Changes to a nanobody against a Chitinophagales ATP-dependent zinc protease

The target is an ATP-dependent zinc protease from Chitinophagales, possibly a single domain of it: MKKDFRHIIGRTDKVDFPELDLYNIEAKIDSGAYTSSIHCENVMAFYSQNDHYVSFTIYDKEMPITKEGKVFASKQVKNSFGQIEYRYSINTVINLFGENYIIELALTNRSSMKFPVLLGRKLLRDHFIVDVTRQNLSYREKIKKQVNAEKPYKPGTKKDRLQ

Starting nanobody, numbered sequentially along its chain: QVQLQESGGGLVQAGDSLRLSCAASGRTFSINFMGWFRQAPGKEREFVAGIFWNSDYTHYADFVKGRFTISRDNVKNTVYLQMNSLKPEDTAVYYCAAATRPVKLSGSEGYDYWGQGTQVTVSS

A model of the two together, with the target as the first chain:
């Protein structure tokens, strides 16, 4: 019997997407969703040199930041007015517990400003066990390691509080 | 449903360069991430480099330190590993692997398809 190397992850965390240059983004662990998602606006697909891209705007501390990514998947859906809409996803990297994971992110327009990222079962199922009584476990580990690395680099978001 | 075939291995001297190729066939549209791994005799298989099938993100193990470059040609469904400044410590069987779902980049778990490997031997 081999050891289970899955991390315990809480109901919420602050996560990093290094490929997108996004750090400490509020995330909710959502075992009811299959595909992870990120809240964004102005989702626009386009083709460039035979590749399918998507442009989208995310908010980092209320600052709008426009990113582009290659489309990984698209779905045709019908909205409540009967109009055809396309939903897009990208692949990117998420850092959790000091480890990088590839992740699919659906690009959705959600009203939740508190948790712009939802982490779904596609990421969770092989790597994490969810403890709904805990939060910020990955973020706390990251802060602890930064202090131990003896770097005087303080980007202005050092967090000492539970929440 | 996906087949991977490595090529380009061989015997070279320290300081030489070598380019490995990994040709993918079958249901290549399902590939999410491609990785190169290596295994020296008596050692664990270790990650070398990886690339998203549909983006320009690349990831390298610390030991390559700018000596290796991963790239892809999606027209040919081929991923390359350009290995420069080879050292005897780089001697290993090199494997190409493909994942169709999220994987942890620090390990080999979750890669669905593997090639048979190509030998790289670096003499001093």
């Amino acid at each position: 019997m081999k050891k289970d190397f899955r991390h315990i992850i809480g109901r919420t965390d602050k996560v990093d997407f290094p490929e997108l240059d996004l750090y400490n983004i509020e995330a909710k662990i959502d075992s009811g969703a299959y595909t992870s998602s990120i809240h964004c606006e102005n989702v626009m697909a386009f083709y460039s040199q035979n590749d399918h891209y998507v442009s989208f705007t995310i908010y980092d501390k209320e600052m709008p930041i426009t990113k582009e990514g290659k489309v990984f998947a698209s779905k045709q859906v019908k909205n409540s007015f009967g109009q055809i809409e396309y939903r897009y996803s990208i692949n990117t990297v998420i850092n959790l517990f000091g480890e990088n994971y590839i992740i699919e992110l659906a690009l959705t327009n959600r009203s939740s400003m508190k948790f712009p990222v939802l982490l779904g079962r596609k990421l969770l199922r092989d790597h994490f066990i969810v403890d709904v009584t805990r939060q910020n476990l990955s973020y706390r580990e990251k802060i602890k390691k930064q202090v131990n690395a003896e770097k005087p680099y303080k980007p202005g978001t050092k967090k000492d509080r539970l929440q | 449903q996906v087949q991977l075939q490595e090529s380009g291995g061989g015997l070279v001297q320290a300081g030489d360069s070598l380019r490995l190729s990994c040709a993918a066939s079958g249901r290549t549209f399902s590939i999410n991430f491609m990785g190169w791994f290596r295994q020296a005799p008596g050692k664990e298989r270790e990650f070398v480099a990886g690339i998203f099938w549909n983006s320009d993100y690349t990831h390298y193990a610390d030991f390559v330190k700018g000596r290796f470059t991963i790239s892809r040609d999606n027209v040919k469904n081929t991923v390359y590993l350009q290995m420069n400044s080879l050292k005897p410590e780089d001697t290993a069987v090199y494997y190409c692997a493909a994942a169709t779902r999220p994987v942890k980049l620090s390990g080999s778990e979750g890669y669905d398809y593997w090639g048979q490997g190509t030998q790289v031997t670096v003499s001093s």

All structures and binding effects described here are computed predictions, and none has been measured.

Candidate 1 has lysine in place of Arg101 and proline in place of Lys104, both in the binder's CDR3. The starting design has no reliable placement on the target, so their contacts are unknown. The pair is predicted to diminish binding, and the starting design remains the parent. The candidate cannot be placed either, leaving the result unexplained.

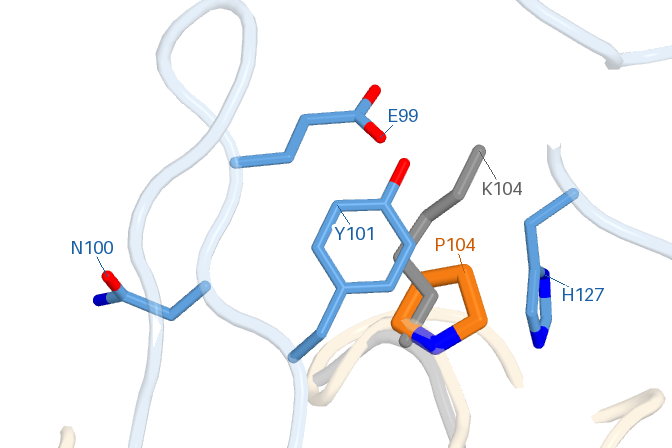
Proline in place of Lys104, with the old side chain gray, the new one orange, and target Glu99, Asn100, Tyr101 and His127 blue. Each close-up shows one of several predicted models, with close polar atoms joined by dashes; the text goes by what most predictions agree on, which may be fewer bonds.

Candidate 2 has alanine in place of Val103 and isoleucine in place of Leu105, again CDR3 residues with unknown contacts. The predicted effect is positive, and this becomes the parent. A defined complex emerges, with backbone-to-backbone hydrogen bonds from Ala103 to target Ile102 and from Ile105 to target Asn100. Ile105 also rests against target Val93, Asn100 and Ile102. The loop may now pair more readily with the target's strand, though neither change can be credited alone.

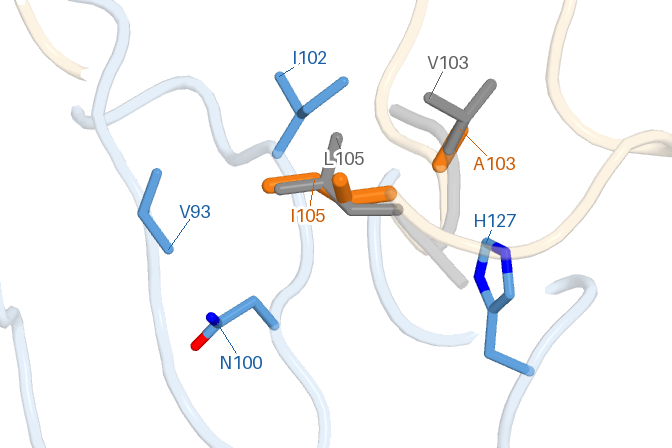
Alanine in place of Val103 and isoleucine in place of Leu105, with target Val93, Asn100, Ile102 and His127.

Candidate 3 puts tryptophan in place of Phe52, a CDR2 residue lying against target Glu19, Asn91, Thr92, Val93 and Ile102. This is predicted to diminish binding sharply, so Phe52 stays. The nanobody loses its reliable placement, perhaps because the larger ring cannot fit this site.

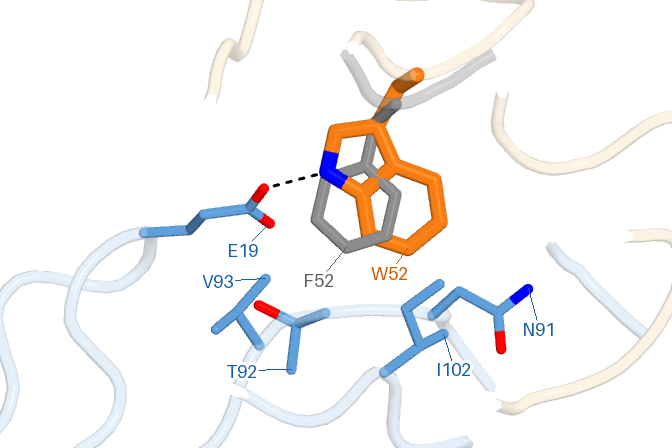
Tryptophan in place of Phe52, with target Glu19, Asn91, Thr92, Val93 and Ile102.

Candidate 4 has asparagine in place of Tyr57, which touches target Glu19 and Val93 from CDR2. Predicted binding is about the same, and the parent is kept. Asn57 and binder His59 gain hydrogen bonds to target Glu19, while binder Ser55 loses one there and binder Asn32 loses one to target Asn91. Gains and losses plausibly cancel.

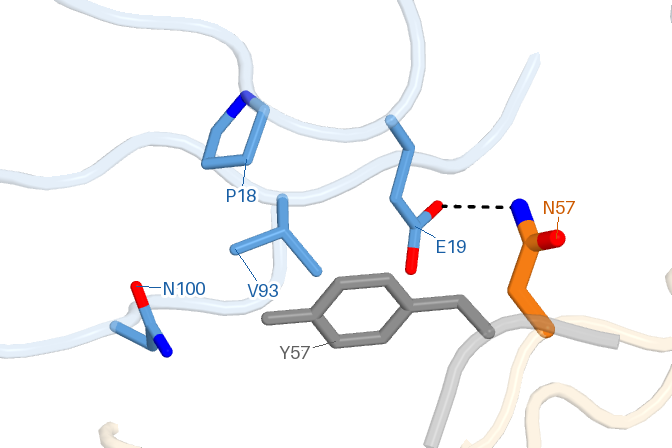
Asparagine in place of Tyr57, with target Pro18, Glu19, Val93 and Asn100.

Candidate 5 puts glycine in place of Phe33, a CDR1 residue resting on target Ile102. The predicted effect is strongly negative, and the change is dropped. No dependable complex remains. Removing the side chain may uncover the target's isoleucine and loosen the binder's loop.

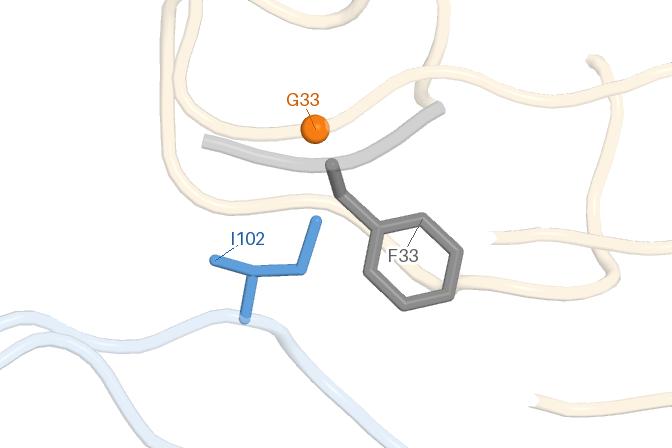
Glycine in place of Phe33, with target Ile102.

Candidate 6 has aspartate in place of Asn32, which contacts target Phe72 and hydrogen-bonds to target Asn91 from CDR1. The predicted effect is roughly neutral, and Asn32 stays. Aspartate only grazes both partners, and binder Phe52 slips off target Val93, suggesting that these particular contacts contribute little.

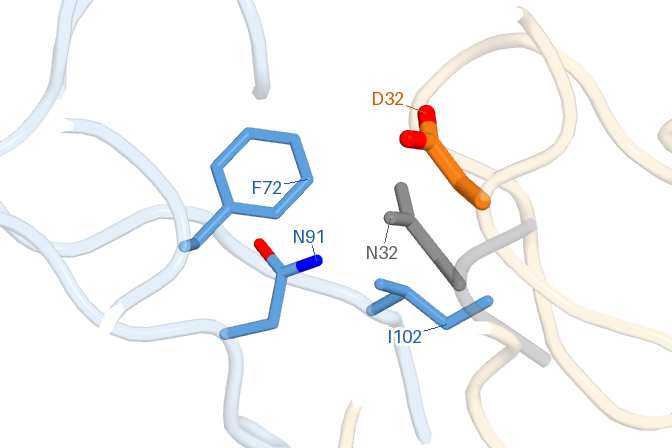
Aspartate in place of Asn32, with target Phe72, Asn91 and Ile102.

Candidate 7 puts proline in place of Phe52, the ring covering target Glu19, Asn91 through Val93, and Ile102. It is predicted to diminish binding and is set aside. The complex becomes uncertain. Proline probably fills too little of the site, and it may also distort CDR2.

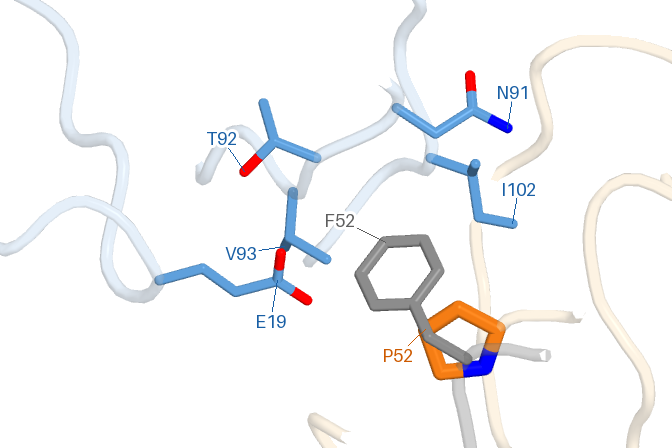
Proline in place of Phe52, with target Glu19, Asn91, Thr92, Val93 and Ile102.

Candidate 8 has aspartate in place of Pro102, a CDR3 residue touching target Lys122. The change is predicted to boost binding greatly and enters the parent. Asp102 nestles against target Ile102, Ile103, Lys122 and Leu123, and hydrogen-bonds to the target backbone at Glu104 and Leu123. Its negative charge may suit the nearby lysine while the hydrogen bonds anchor the loop.

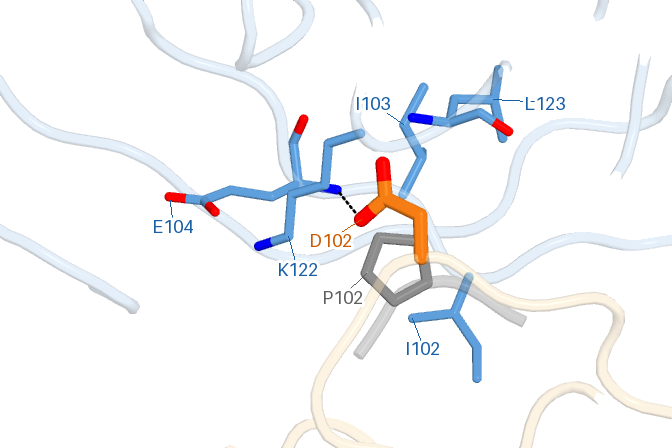
Aspartate in place of Pro102, with target Ile102, Ile103, Glu104, Lys122 and Leu123.

Candidate 9 puts tyrosine in place of Phe29, a CDR1 residue that just brushes target Phe72. Predicted binding hardly moves, and the parent stands. Tyrosine makes the same glancing contact, so its hydroxyl seems to find no useful partner.

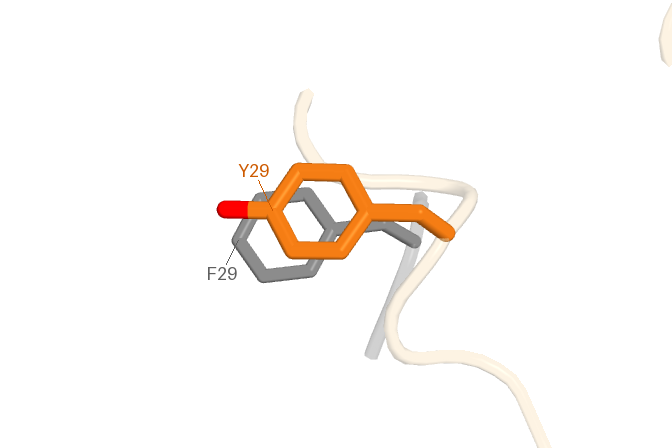
Tyrosine in place of Phe29, with no target residue near enough to draw.

Candidate 10 has aspartate in place of Phe33, whose ring lies on target Ile102. Binding is predicted to diminish steeply, so Phe33 is retained. The nanobody can no longer be placed with confidence. A likely reason is the cost of burying a charge against a hydrophobic side chain.

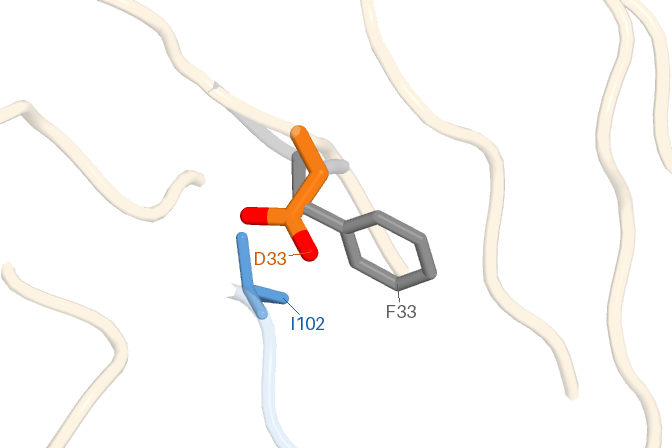
Aspartate in place of Phe33, laid onto the parent's pose, with target Ile102.

Candidate 11 puts threonine in place of Lys104, which runs along target Glu99 and Tyr101 and forms a salt bridge with that glutamate. The predicted effect is large and negative, and lysine stays. Threonine keeps only the contact with target Tyr101, presumably because it lacks the length and charge to engage the glutamate.

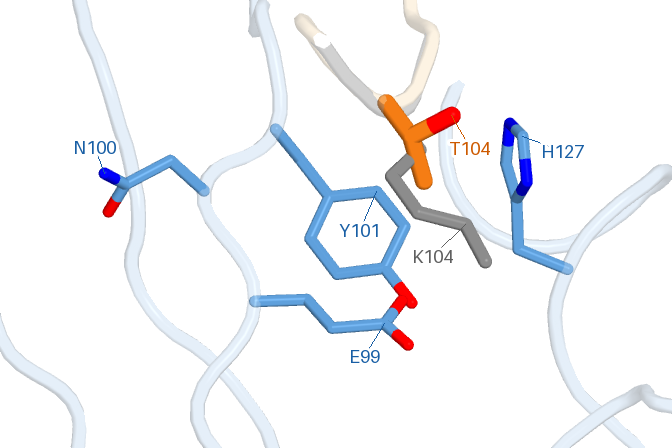
Threonine in place of Lys104, with target Glu99, Asn100, Tyr101 and His127.

Candidate 12 has asparagine in place of Ala99 and tyrosine in place of Arg101, both in CDR3. Ala99 scarcely reaches target Ile102, while Arg101 forms a salt bridge with target Asp126 but sits near the positive target Arg125. Together the changes are predicted to be about neutral, and neither is kept. Asn99 settles onto target Ile102, and the new tyrosine only skims target Ile102 and Lys122. Added packing and relief of repulsion may offset the lost salt bridge.

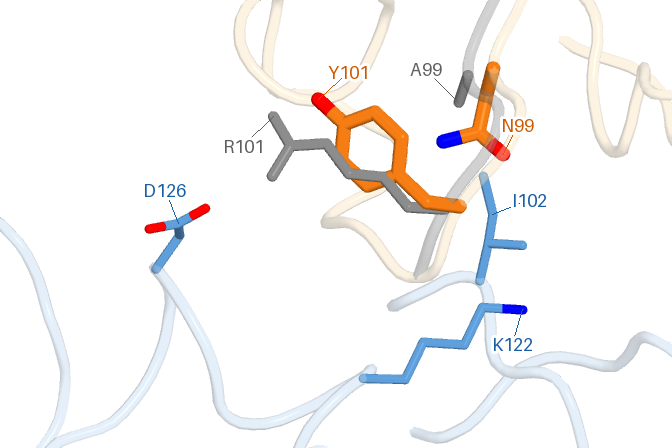
Asparagine in place of Ala99 and tyrosine in place of Arg101, with target Ile102, Lys122 and Asp126.

Candidate 13 puts lysine in place of Asn32, which in this parent touches target Phe72 and Asn91. This is predicted to boost binding, and the candidate becomes the parent. Lys32 keeps both contacts, reaches target Ile102, hydrogen-bonds to target Asn91 and forms a salt bridge with target Glu104. Elsewhere, binder Ile105 leaves target Val93, and binder Asp102 now lies near the like charge of target Glu104. Lysine's reach and positive charge, which asparagine and aspartate both lack, probably outweigh these costs.

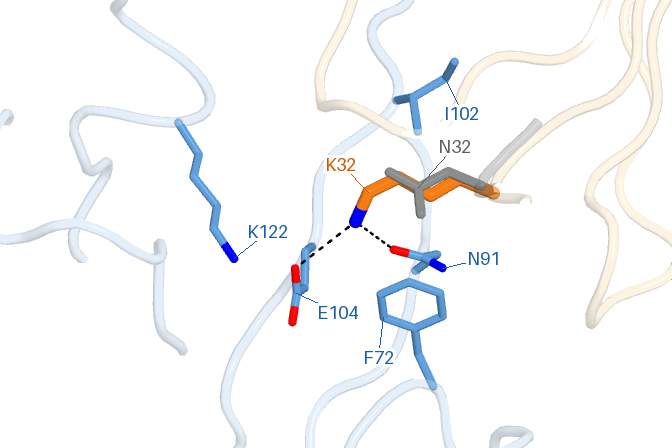
Lysine in place of Asn32, with target Phe72, Asn91, Ile102, Glu104 and Lys122.

Candidate 14 has asparagine in place of Asp102, which contacts target Ile102, Ile103, Lys122 and Leu123 and hydrogen-bonds to the backbone of target Glu104, near its acidic side chain. The predicted effect is strongly negative, so aspartate remains. Asparagine keeps the packing and the hydrogen bond and removes the repulsion, so its own contacts do not explain the drop. Farther away, binder His59 loses a hydrogen bond to target Asn100, and binder Ile105 trades target Tyr101 for Val93. Those shifts may matter, as may lost attraction to target Lys122.

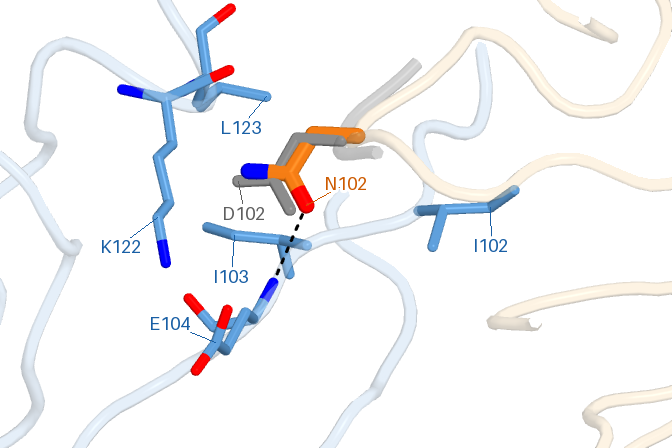
Asparagine in place of Asp102, with target Ile102, Ile103, Glu104, Lys122 and Leu123.

Candidate 15 puts methionine in place of Ile31, a CDR1 residue in faint contact with target Phe72. Predicted binding is essentially unchanged, and so is the parent. Methionine touches just as lightly, suggesting a peripheral position.

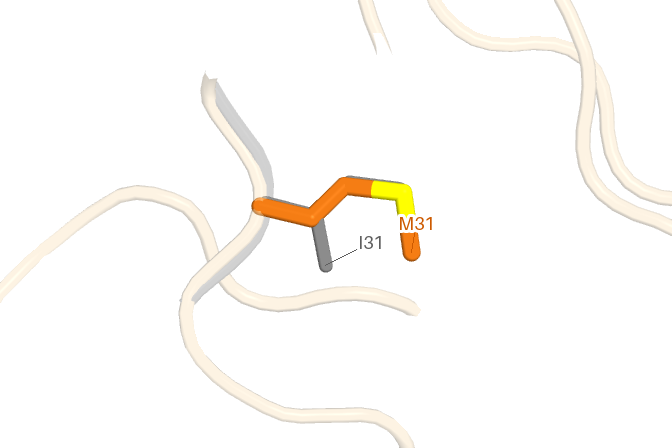
Methionine in place of Ile31, with no target residue near enough to draw.

Candidate 16 has serine in place of Asp102 and glutamate in place of Ile105. The aspartate sits between the target's Ile102 to Glu104 stretch and its Lys122 and Leu123, while Ile105 lies on target Asn100, Tyr101 and Ile102. The pair is predicted to diminish binding greatly and is discarded. Ser102 hydrogen-bonds to the backbone of target Ile102 and, through its own backbone, to target His127, but packs only against target Leu123. Glu105 keeps the backbone pairing and adds a hydrogen bond, yet touches only target Asn100, which loses its bond to binder His59. Reduced packing at either position could be responsible, as could the relocated charge.

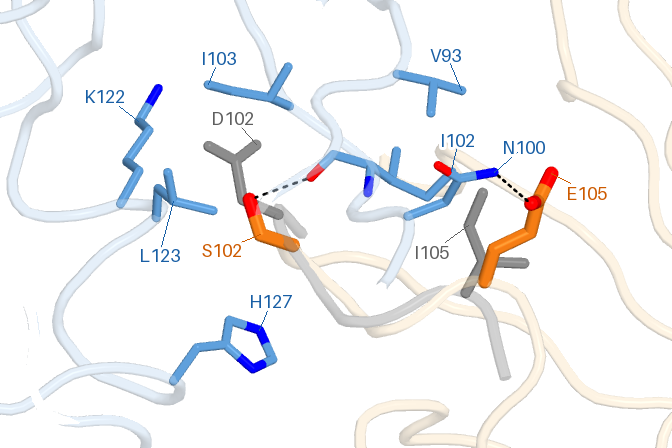
Serine in place of Asp102 and glutamate in place of Ile105, with target Asn100, Ile102, Ile103, Lys122, Leu123 and His127.

Candidate 17 has asparagine in place of Phe33 and leucine in place of Phe52. Both rings touch target Ile102, and Phe52 also covers target Asn91, Thr92 and Val93. The predicted effect is close to neutral, and the parent is retained. Of these contacts, only the one with target Asn91 disappears. Binder Ile105 regains target Val93, and binder Arg101 is no longer close to target Arg125. At least in combination, medium-sized uncharged side chains seem able to replace both rings.

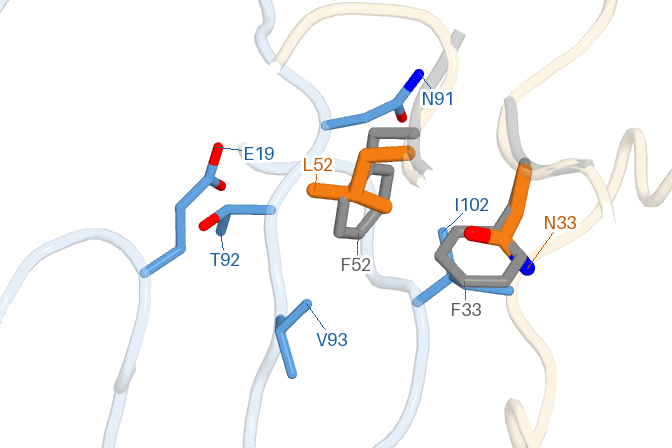
Asparagine in place of Phe33 and leucine in place of Phe52, with target Glu19, Asn91, Thr92, Val93 and Ile102.

The best design is candidate 13, which carries Lys32, Asp102, Ala103 and Ile105. Its interface is modelled with confidence, and it is predicted to bind far better than the starting nanobody.

Final sequence: QVQLQESGGGLVQAGDSLRLSCAASGRTFSIKFMGWFRQAPGKEREFVAGIFWNSDYTHYADFVKGRFTISRDNVKNTVYLQMNSLKPEDTAVYYCAAATRDAKISGSEGYDYWGQGTQVTVSS

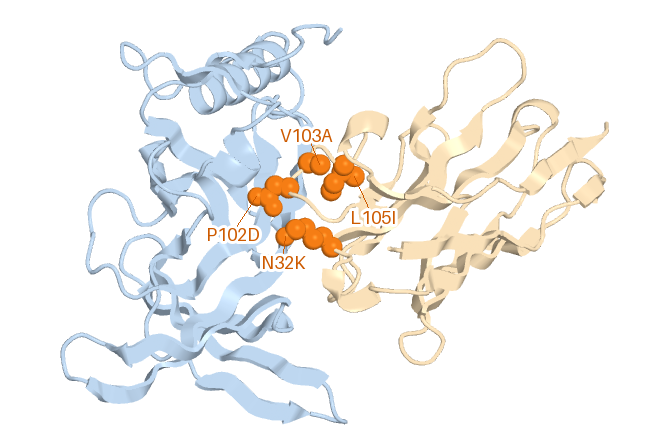
The whole final complex, with the target pale blue, the binder pale orange and the side chains that differ from the start as orange spheres.

Against this target, the predictions favor a CDR3 whose backbone pairs with the target strand at Asn100 and Ile102, as it does with binder Ala103 and Ile105 together. They also favor three charged binder residues around that pairing. Aspartate at 102 sits by target Lys122 and Leu123, where even asparagine is a poor substitute. Lysine at 32 reaches target Glu104. Lysine at 104 lies along target Glu99 and Tyr101, although its salt bridge is absent from the final model.

Binder positions 33 and 52 cover target Ile102, with 52 extending to Thr92 and Val93. Here the predictions favor uncharged side chains that keep this packing, either two phenylalanines or asparagine at 33 with leucine at 52. Binder positions 29, 31 and 57, and 99 with 101, tolerate the changes tried without gaining from them. The predictions argue against glycine or aspartate at binder position 33, tryptophan or proline at 52, threonine at 104, and serine at 102 combined with glutamate at 105.